Client: The target is a thioesterase from Micrococcales: MAEYPAYVCTPEVRWSDQDLLGHVNNARVITLIEEARIRWLREAWDRTDVRDRPTLVAGMELNYRRPVVYGPQLSVELGVGRVGRSSYTITCRGIQDGRVAFDGLTVMVMVDAETGEPTALSERERDLLGRYGSFDPEDPTRLD

The starting minibinder is: MSWYQKTREKYKDDPDAAFDKQMGAIFGAEELEEIKDDPVTVRAIIPGFEAFGVDVSRLRALLS

Consultant: Every structure and effect on binding here is a model's prediction, and none is measured.

Client: Is p.Phe27Thr in the binder a favourable change for binding?

Consultant: No, it is predicted to be strongly unfavourable. Binder Phe27, in helix 2, rests against target Ser87 and makes a backbone hydrogen bond with target Arg85. With threonine, no reliable pose emerges. A small, β-branched residue probably cannot fill the ring's space or support that backbone arrangement.

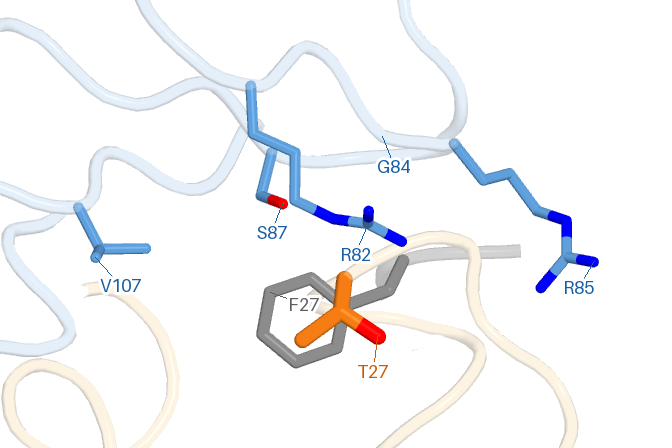
The p.Phe27Thr site beside target Arg85 and Ser87, with the old side chain gray, the new one orange and target residues blue. Each close-up shows one of several predicted models, with close polar atoms joined by dashes; the description keeps to bonds found in a majority of the models.

Client: What consequence does p.Ile35Leu/p.Arg43Lys have?

Consultant: Essentially none; predicted binding is about the same. In binder helix 3, Leu35 only grazes target Arg82, where isoleucine packs. In helix 4, Lys43 loses arginine's salt bridge to target Glu61. The contacts don't explain why these losses cost so little, and neither mutation is kept.

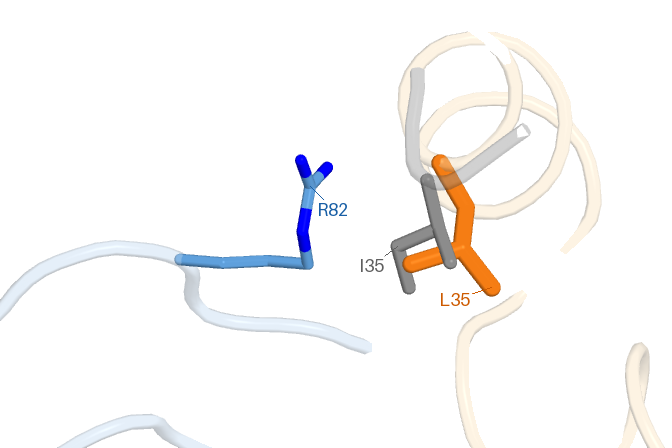
The p.Ile35Leu site beside target Arg82.

Client: If we swap in p.Ala44Tyr/p.Phe49Met, does the binder hold on any differently?

Consultant: Yes, it is expected to hold less well. Binder Ala44 and Phe49, in helix 4, lie against target strand residues Met60 and Ala58 respectively, and the variant cannot be placed with confidence. Tyrosine may crowd a close fit, or methionine may cover the strand poorly; this trial cannot separate them.

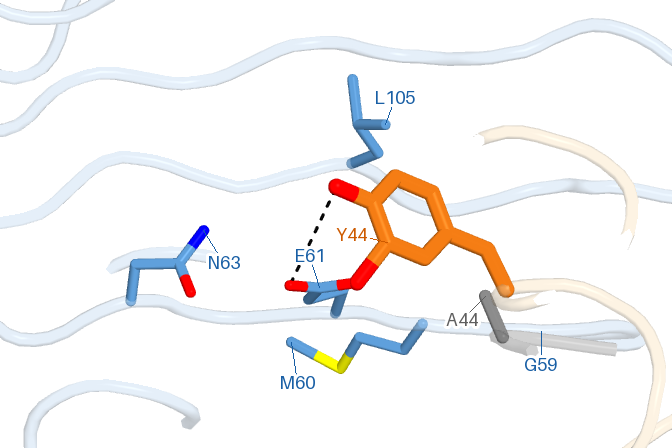
The p.Ala44Tyr site near target Gly59, Met60 and Glu61.

Client: Could you say whether p.Trp3Gln/p.Gly28Glu is favourable?

Consultant: It is computed to be highly unfavourable. Binder Trp3, in helix 1, leans on target Glu117 and Pro118, while the binder's loop residue Gly28 brushes target Arg85. The variant has no dependable pose. Losing either the broad indole ring or glycine's backbone freedom could be responsible.

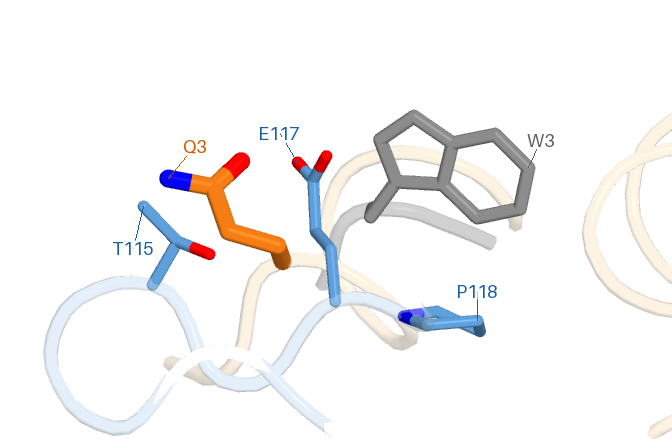
The p.Trp3Gln site with target Thr115, Glu117 and Pro118.

Client: What does p.Glu34Asn do to binding?

Consultant: Predicted binding becomes stronger, and this becomes the working design. Binder Glu34, in helix 3, forms a salt bridge with target Arg82, which asparagine hardly reaches. Binder Glu31 also loses contact with target Val83. These losses don't explain the gain, though with binder Glu31 and Asp38 already pairing with that arginine, removing a nearby acid may ease repulsion.

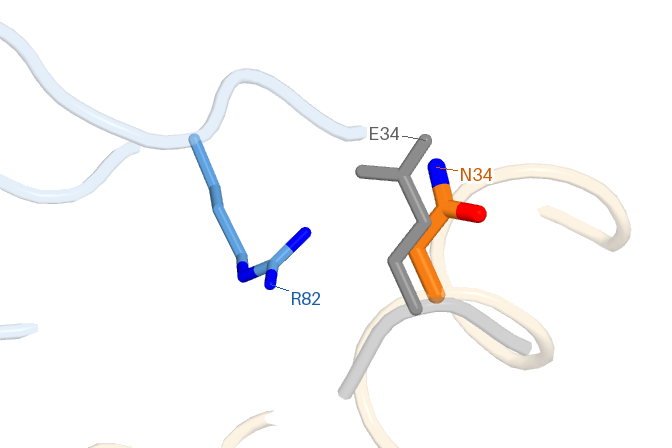
The p.Glu34Asn site beside target Arg82.

Client: Does the binder hold on differently with p.Trp3Arg?

Consultant: Yes, it loses much of its predicted hold. Tryptophan's packing against target Glu117 and Pro118 gives way to an uncertain pose. Arginine could in principle pair with the glutamate, but charge apparently cannot replace a flat aromatic face against this loop.

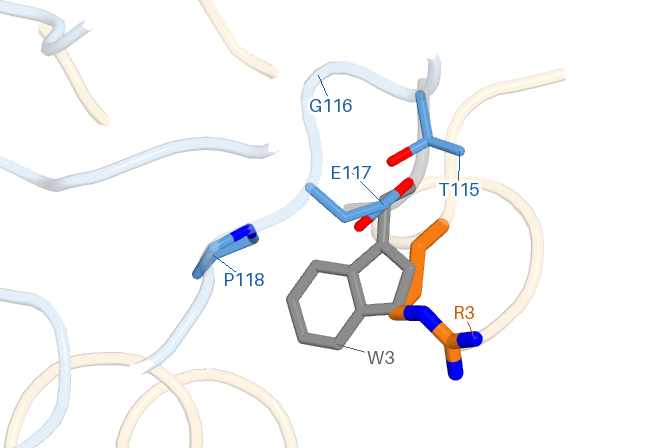
The p.Trp3Arg site by the target loop from Thr115 to Pro118.

Client: Is p.Trp3Gln favourable on its own?

Consultant: No, the prediction is strongly unfavourable. Binder Gln3 still meets target Glu117 but loses Pro118, and binder Ile26 comes away from target Val109. This mutation is therefore damaging without any change at binder Gly28, which suggests that covering the proline matters.

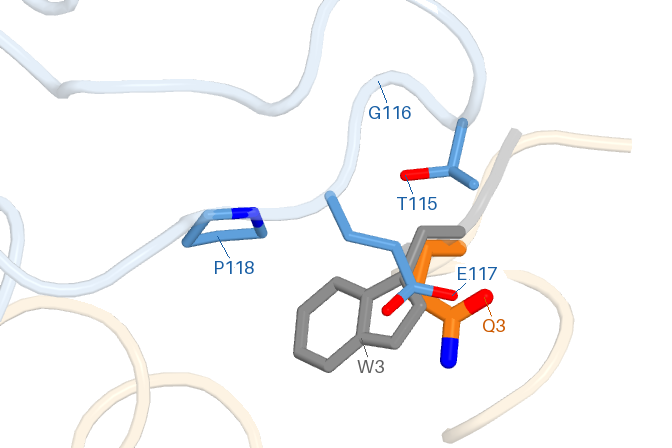
The p.Trp3Gln site facing target Thr115, Gly116, Glu117 and Pro118.

Client: What is the consequence of p.Tyr4Arg/p.Glu31Lys?

Consultant: Modelled binding becomes far weaker. In the working design, Tyr4 of helix 1 sits against target Pro118, while Glu31 of helix 3 pairs with target Arg82 and contacts target Gly84. The variant has no trustworthy pose. Lysine could repel the arginine, and losing the tyrosine ring could also hurt, but their shares are unknown.

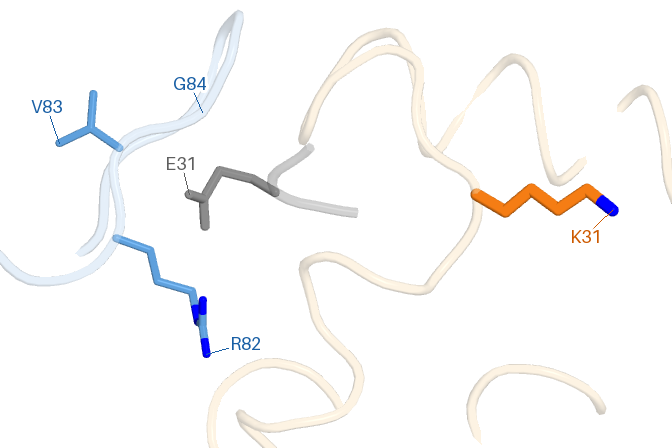
The p.Glu31Lys site near target Arg82, Val83 and Gly84, with the variant laid onto the earlier design's pose.

Client: If we swap in p.Gly28Asn, does the hold change?

Consultant: Yes, it is predicted to loosen. Glycine in this binder loop skims target Arg85, and asparagine skims target Gly84 as well. Binder Ile26 gains a backbone hydrogen bond with target Arg85 but leaves target Val109, and binder Phe27 loses its packing against target Ser87. Glycine may allow the turn that seats both side chains.

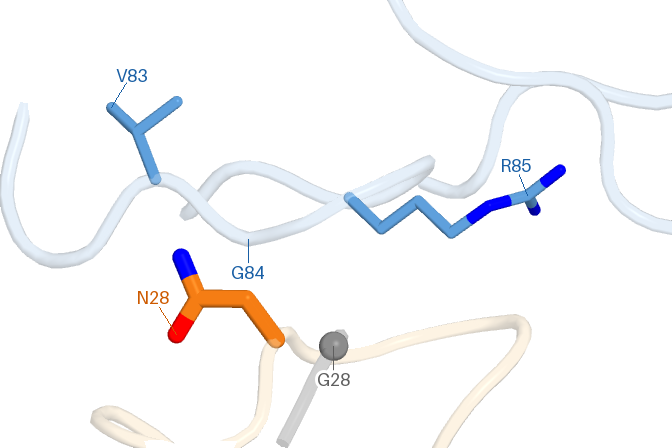
The p.Gly28Asn site with target Val83, Gly84 and Arg85.

Client: Would p.Trp3Lys/p.Phe49Ile be a favourable change?

Consultant: No, it is computed to be unfavourable. Binder Lys3 loses target Pro118 and scarcely reaches Glu117, while binder Ile49 only grazes target Ala58. A new backbone hydrogen bond between binder Gly48 and that alanine does not make up the difference. Either missing ring could account for the decline.

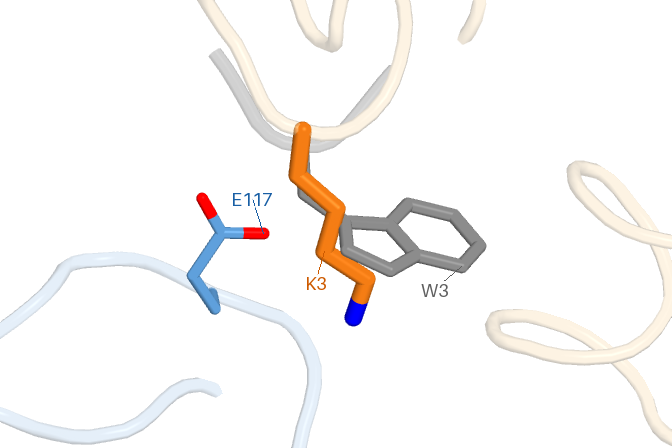
The p.Trp3Lys site beside target Glu117, with the old binder laid onto the new pose.

Client: What effect does p.Gly24Asp have on binding?

Consultant: Binding is predicted to strengthen, so the mutation joins the working design. Binder Gly24, in helix 2, makes only glancing contact with target Arg85. Aspartate forms a salt bridge and a backbone hydrogen bond with it, and binder Glu31 regains target Val83. Giving this loop arginine an acidic partner plausibly explains the gain.

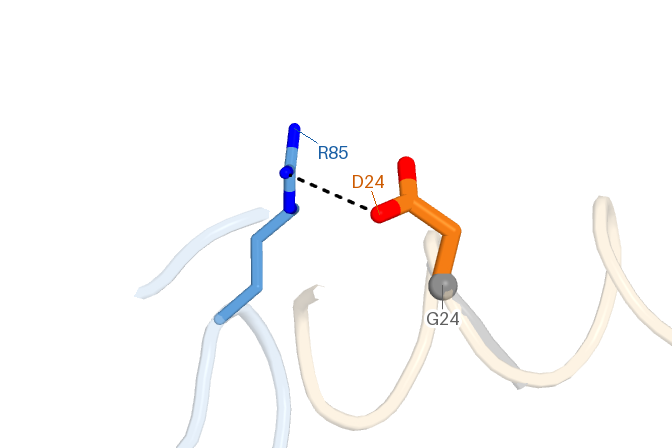
The p.Gly24Asp site beside target Arg85.

Client: Does p.Phe27Thr/p.Asn34Glu alter the binder's hold?

Consultant: Yes, the modelled hold is far poorer. The variant removes the ring lying against target Ser87 and restores the acid near target Arg82, and no convincing pose remains. Both substitutions go against earlier single comparisons, and threonine's large effect alone suggests it could be sufficient here.

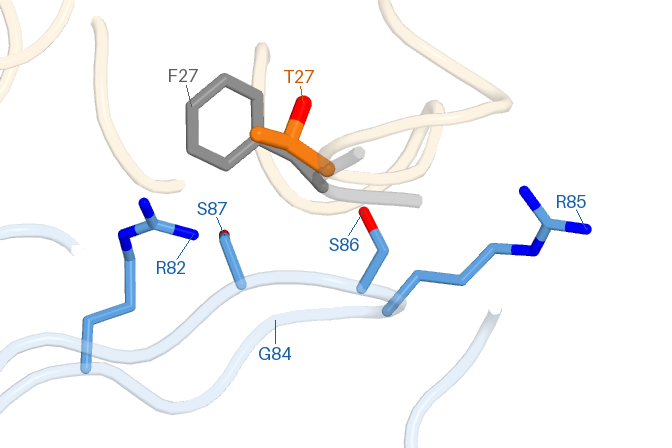
The p.Phe27Thr site among target Arg82, Arg85, Ser86 and Ser87.

Client: Is p.Glu31Met favourable for binding?

Consultant: No, it is expected to be unfavourable. Binder Met31 still lies against target Arg82 and Gly84, but lacks glutamate's salt bridge to the arginine and its contact with target Val83. Packing alone seems a poor substitute for negative charge here.

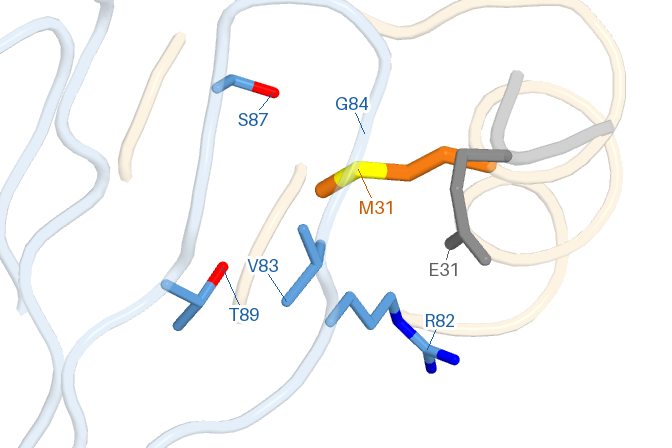
The p.Glu31Met site near target Arg82, Val83 and Gly84.

Client: What consequence does p.Tyr4Phe have?

Consultant: Computed binding becomes stronger, and the working design takes it on. Binder Tyr4 at this stage only brushes target Gly116 and Pro118, whereas phenylalanine settles onto the proline. Binder Trp3 also gains a backbone hydrogen bond with target Thr115. Dropping the hydroxyl may let helix 1 fit the loop more closely.

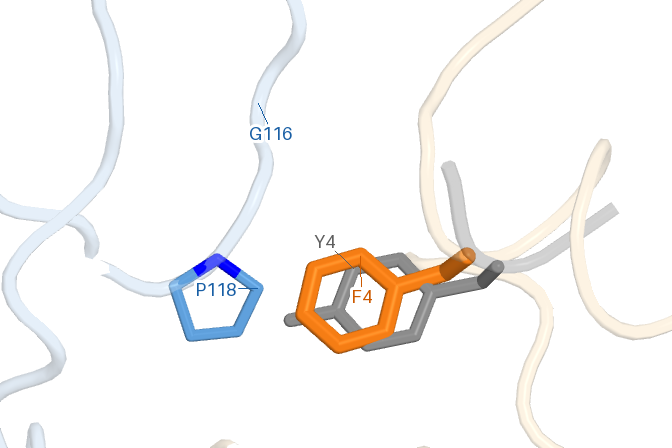
The p.Tyr4Phe site with target Gly116 and Pro118.

Client: With p.Thr41Phe, does the binder hold on any differently?

Consultant: Not really; the predicted hold is much as before, so threonine stays. Binder Thr41, in helix 4, lightly touches target Arg82, Leu105 and Val107. Phenylalanine presses against the arginine and valine, but binder Ala44 loses its packing with target Met60, so gain and loss may cancel.

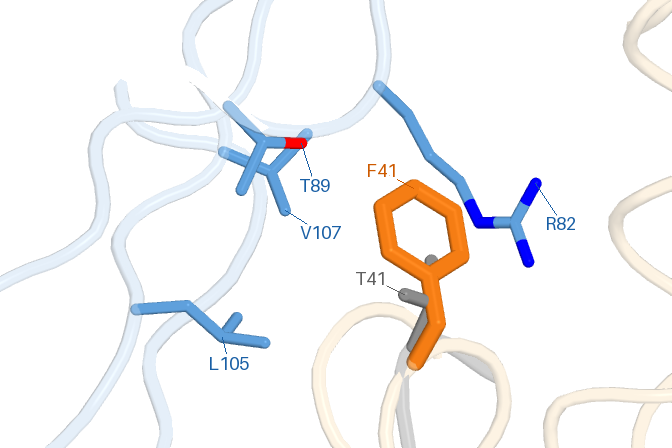
The p.Thr41Phe site near target Arg82, Leu105 and Val107.

Client: Could you say whether p.Asp38Gln is favourable?

Consultant: It is predicted to be unfavourable. This binder loop residue keeps touching target Arg82 but loses its salt bridge. Binder Pro39 gains contact with target Glu138, and binder Val40 gains a backbone hydrogen bond to that glutamate and packing against target Leu105. The charge pair apparently outweighs these additions.

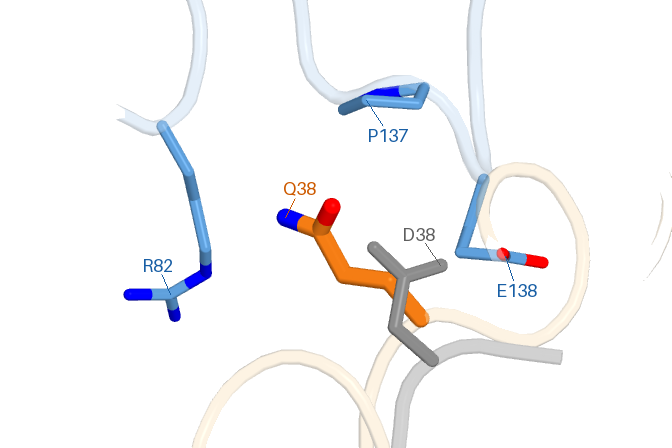
The p.Asp38Gln site with target Arg82, Pro137 and Glu138.

Client: What does p.Asp37Asn/p.Phe52Met do to binding?

Consultant: Predicted binding becomes stronger, and both mutations enter the working design. Binder position 37, in helix 3, has no lasting target contact either way. In helix 4, Met52 keeps phenylalanine's contact with target Leu56 but not Ala58, and binder Ile26 loses a backbone hydrogen bond with target Arg85. The contacts don't explain the improvement, and neither mutation can be credited alone.

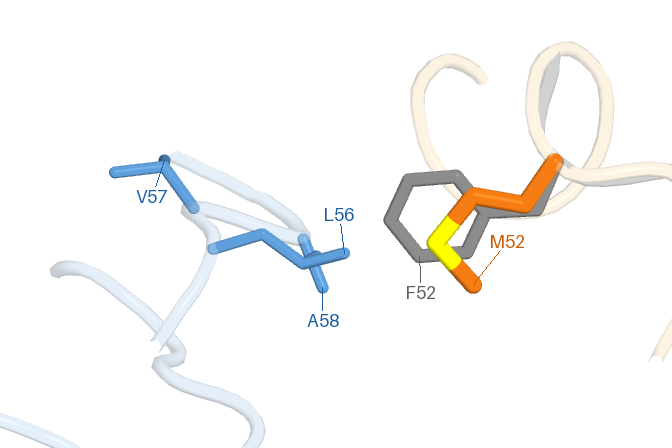
The p.Phe52Met site beside target Leu56, Val57 and Ala58.

Client: Which design is best overall?

Consultant: The one carrying p.Tyr4Phe/p.Gly24Asp/p.Glu34Asn/p.Asp37Asn/p.Phe52Met, which has a confidently modelled interface and is predicted to bind far better than the start: MSWFQKTREKYKDDPDAAFDKQMDAIFGAEELENIKNDPVTVRAIIPGFEAMGVDVSRLRALLS

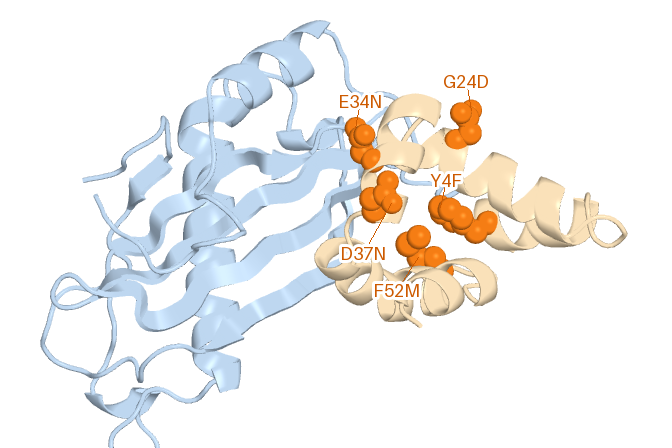
The whole final complex, with the target pale blue, the binder pale orange and side chains that differ from the start as orange spheres.

Client: What does this target want from a binder?

Consultant: The predictions favour aromatic rings against target Pro118, supplied by binder Trp3 and Phe4. They also favour acids facing the target's arginines: binder Asp24 for Arg85, and binder Glu31 and Asp38 for Arg82. At binder position 34, however, neutral asparagine does better than another acid.

Binder Ile26 and Phe27 combine hydrophobic bulk with backbone hydrogen bonds along target Arg85 to Ser87, and glycine is preferred at binder position 28. In helix 4, binder Ala44, Ile45, Phe49 and Met52 lay nonpolar side chains on the target's strands, though their individual needs are not isolated.

The predictions argue against polar or charged replacements for binder Trp3, threonine at 27, asparagine at 28, and removing the charge at 31 or 38. Extra contacts alone, as with binder Phe41, need not improve predicted binding.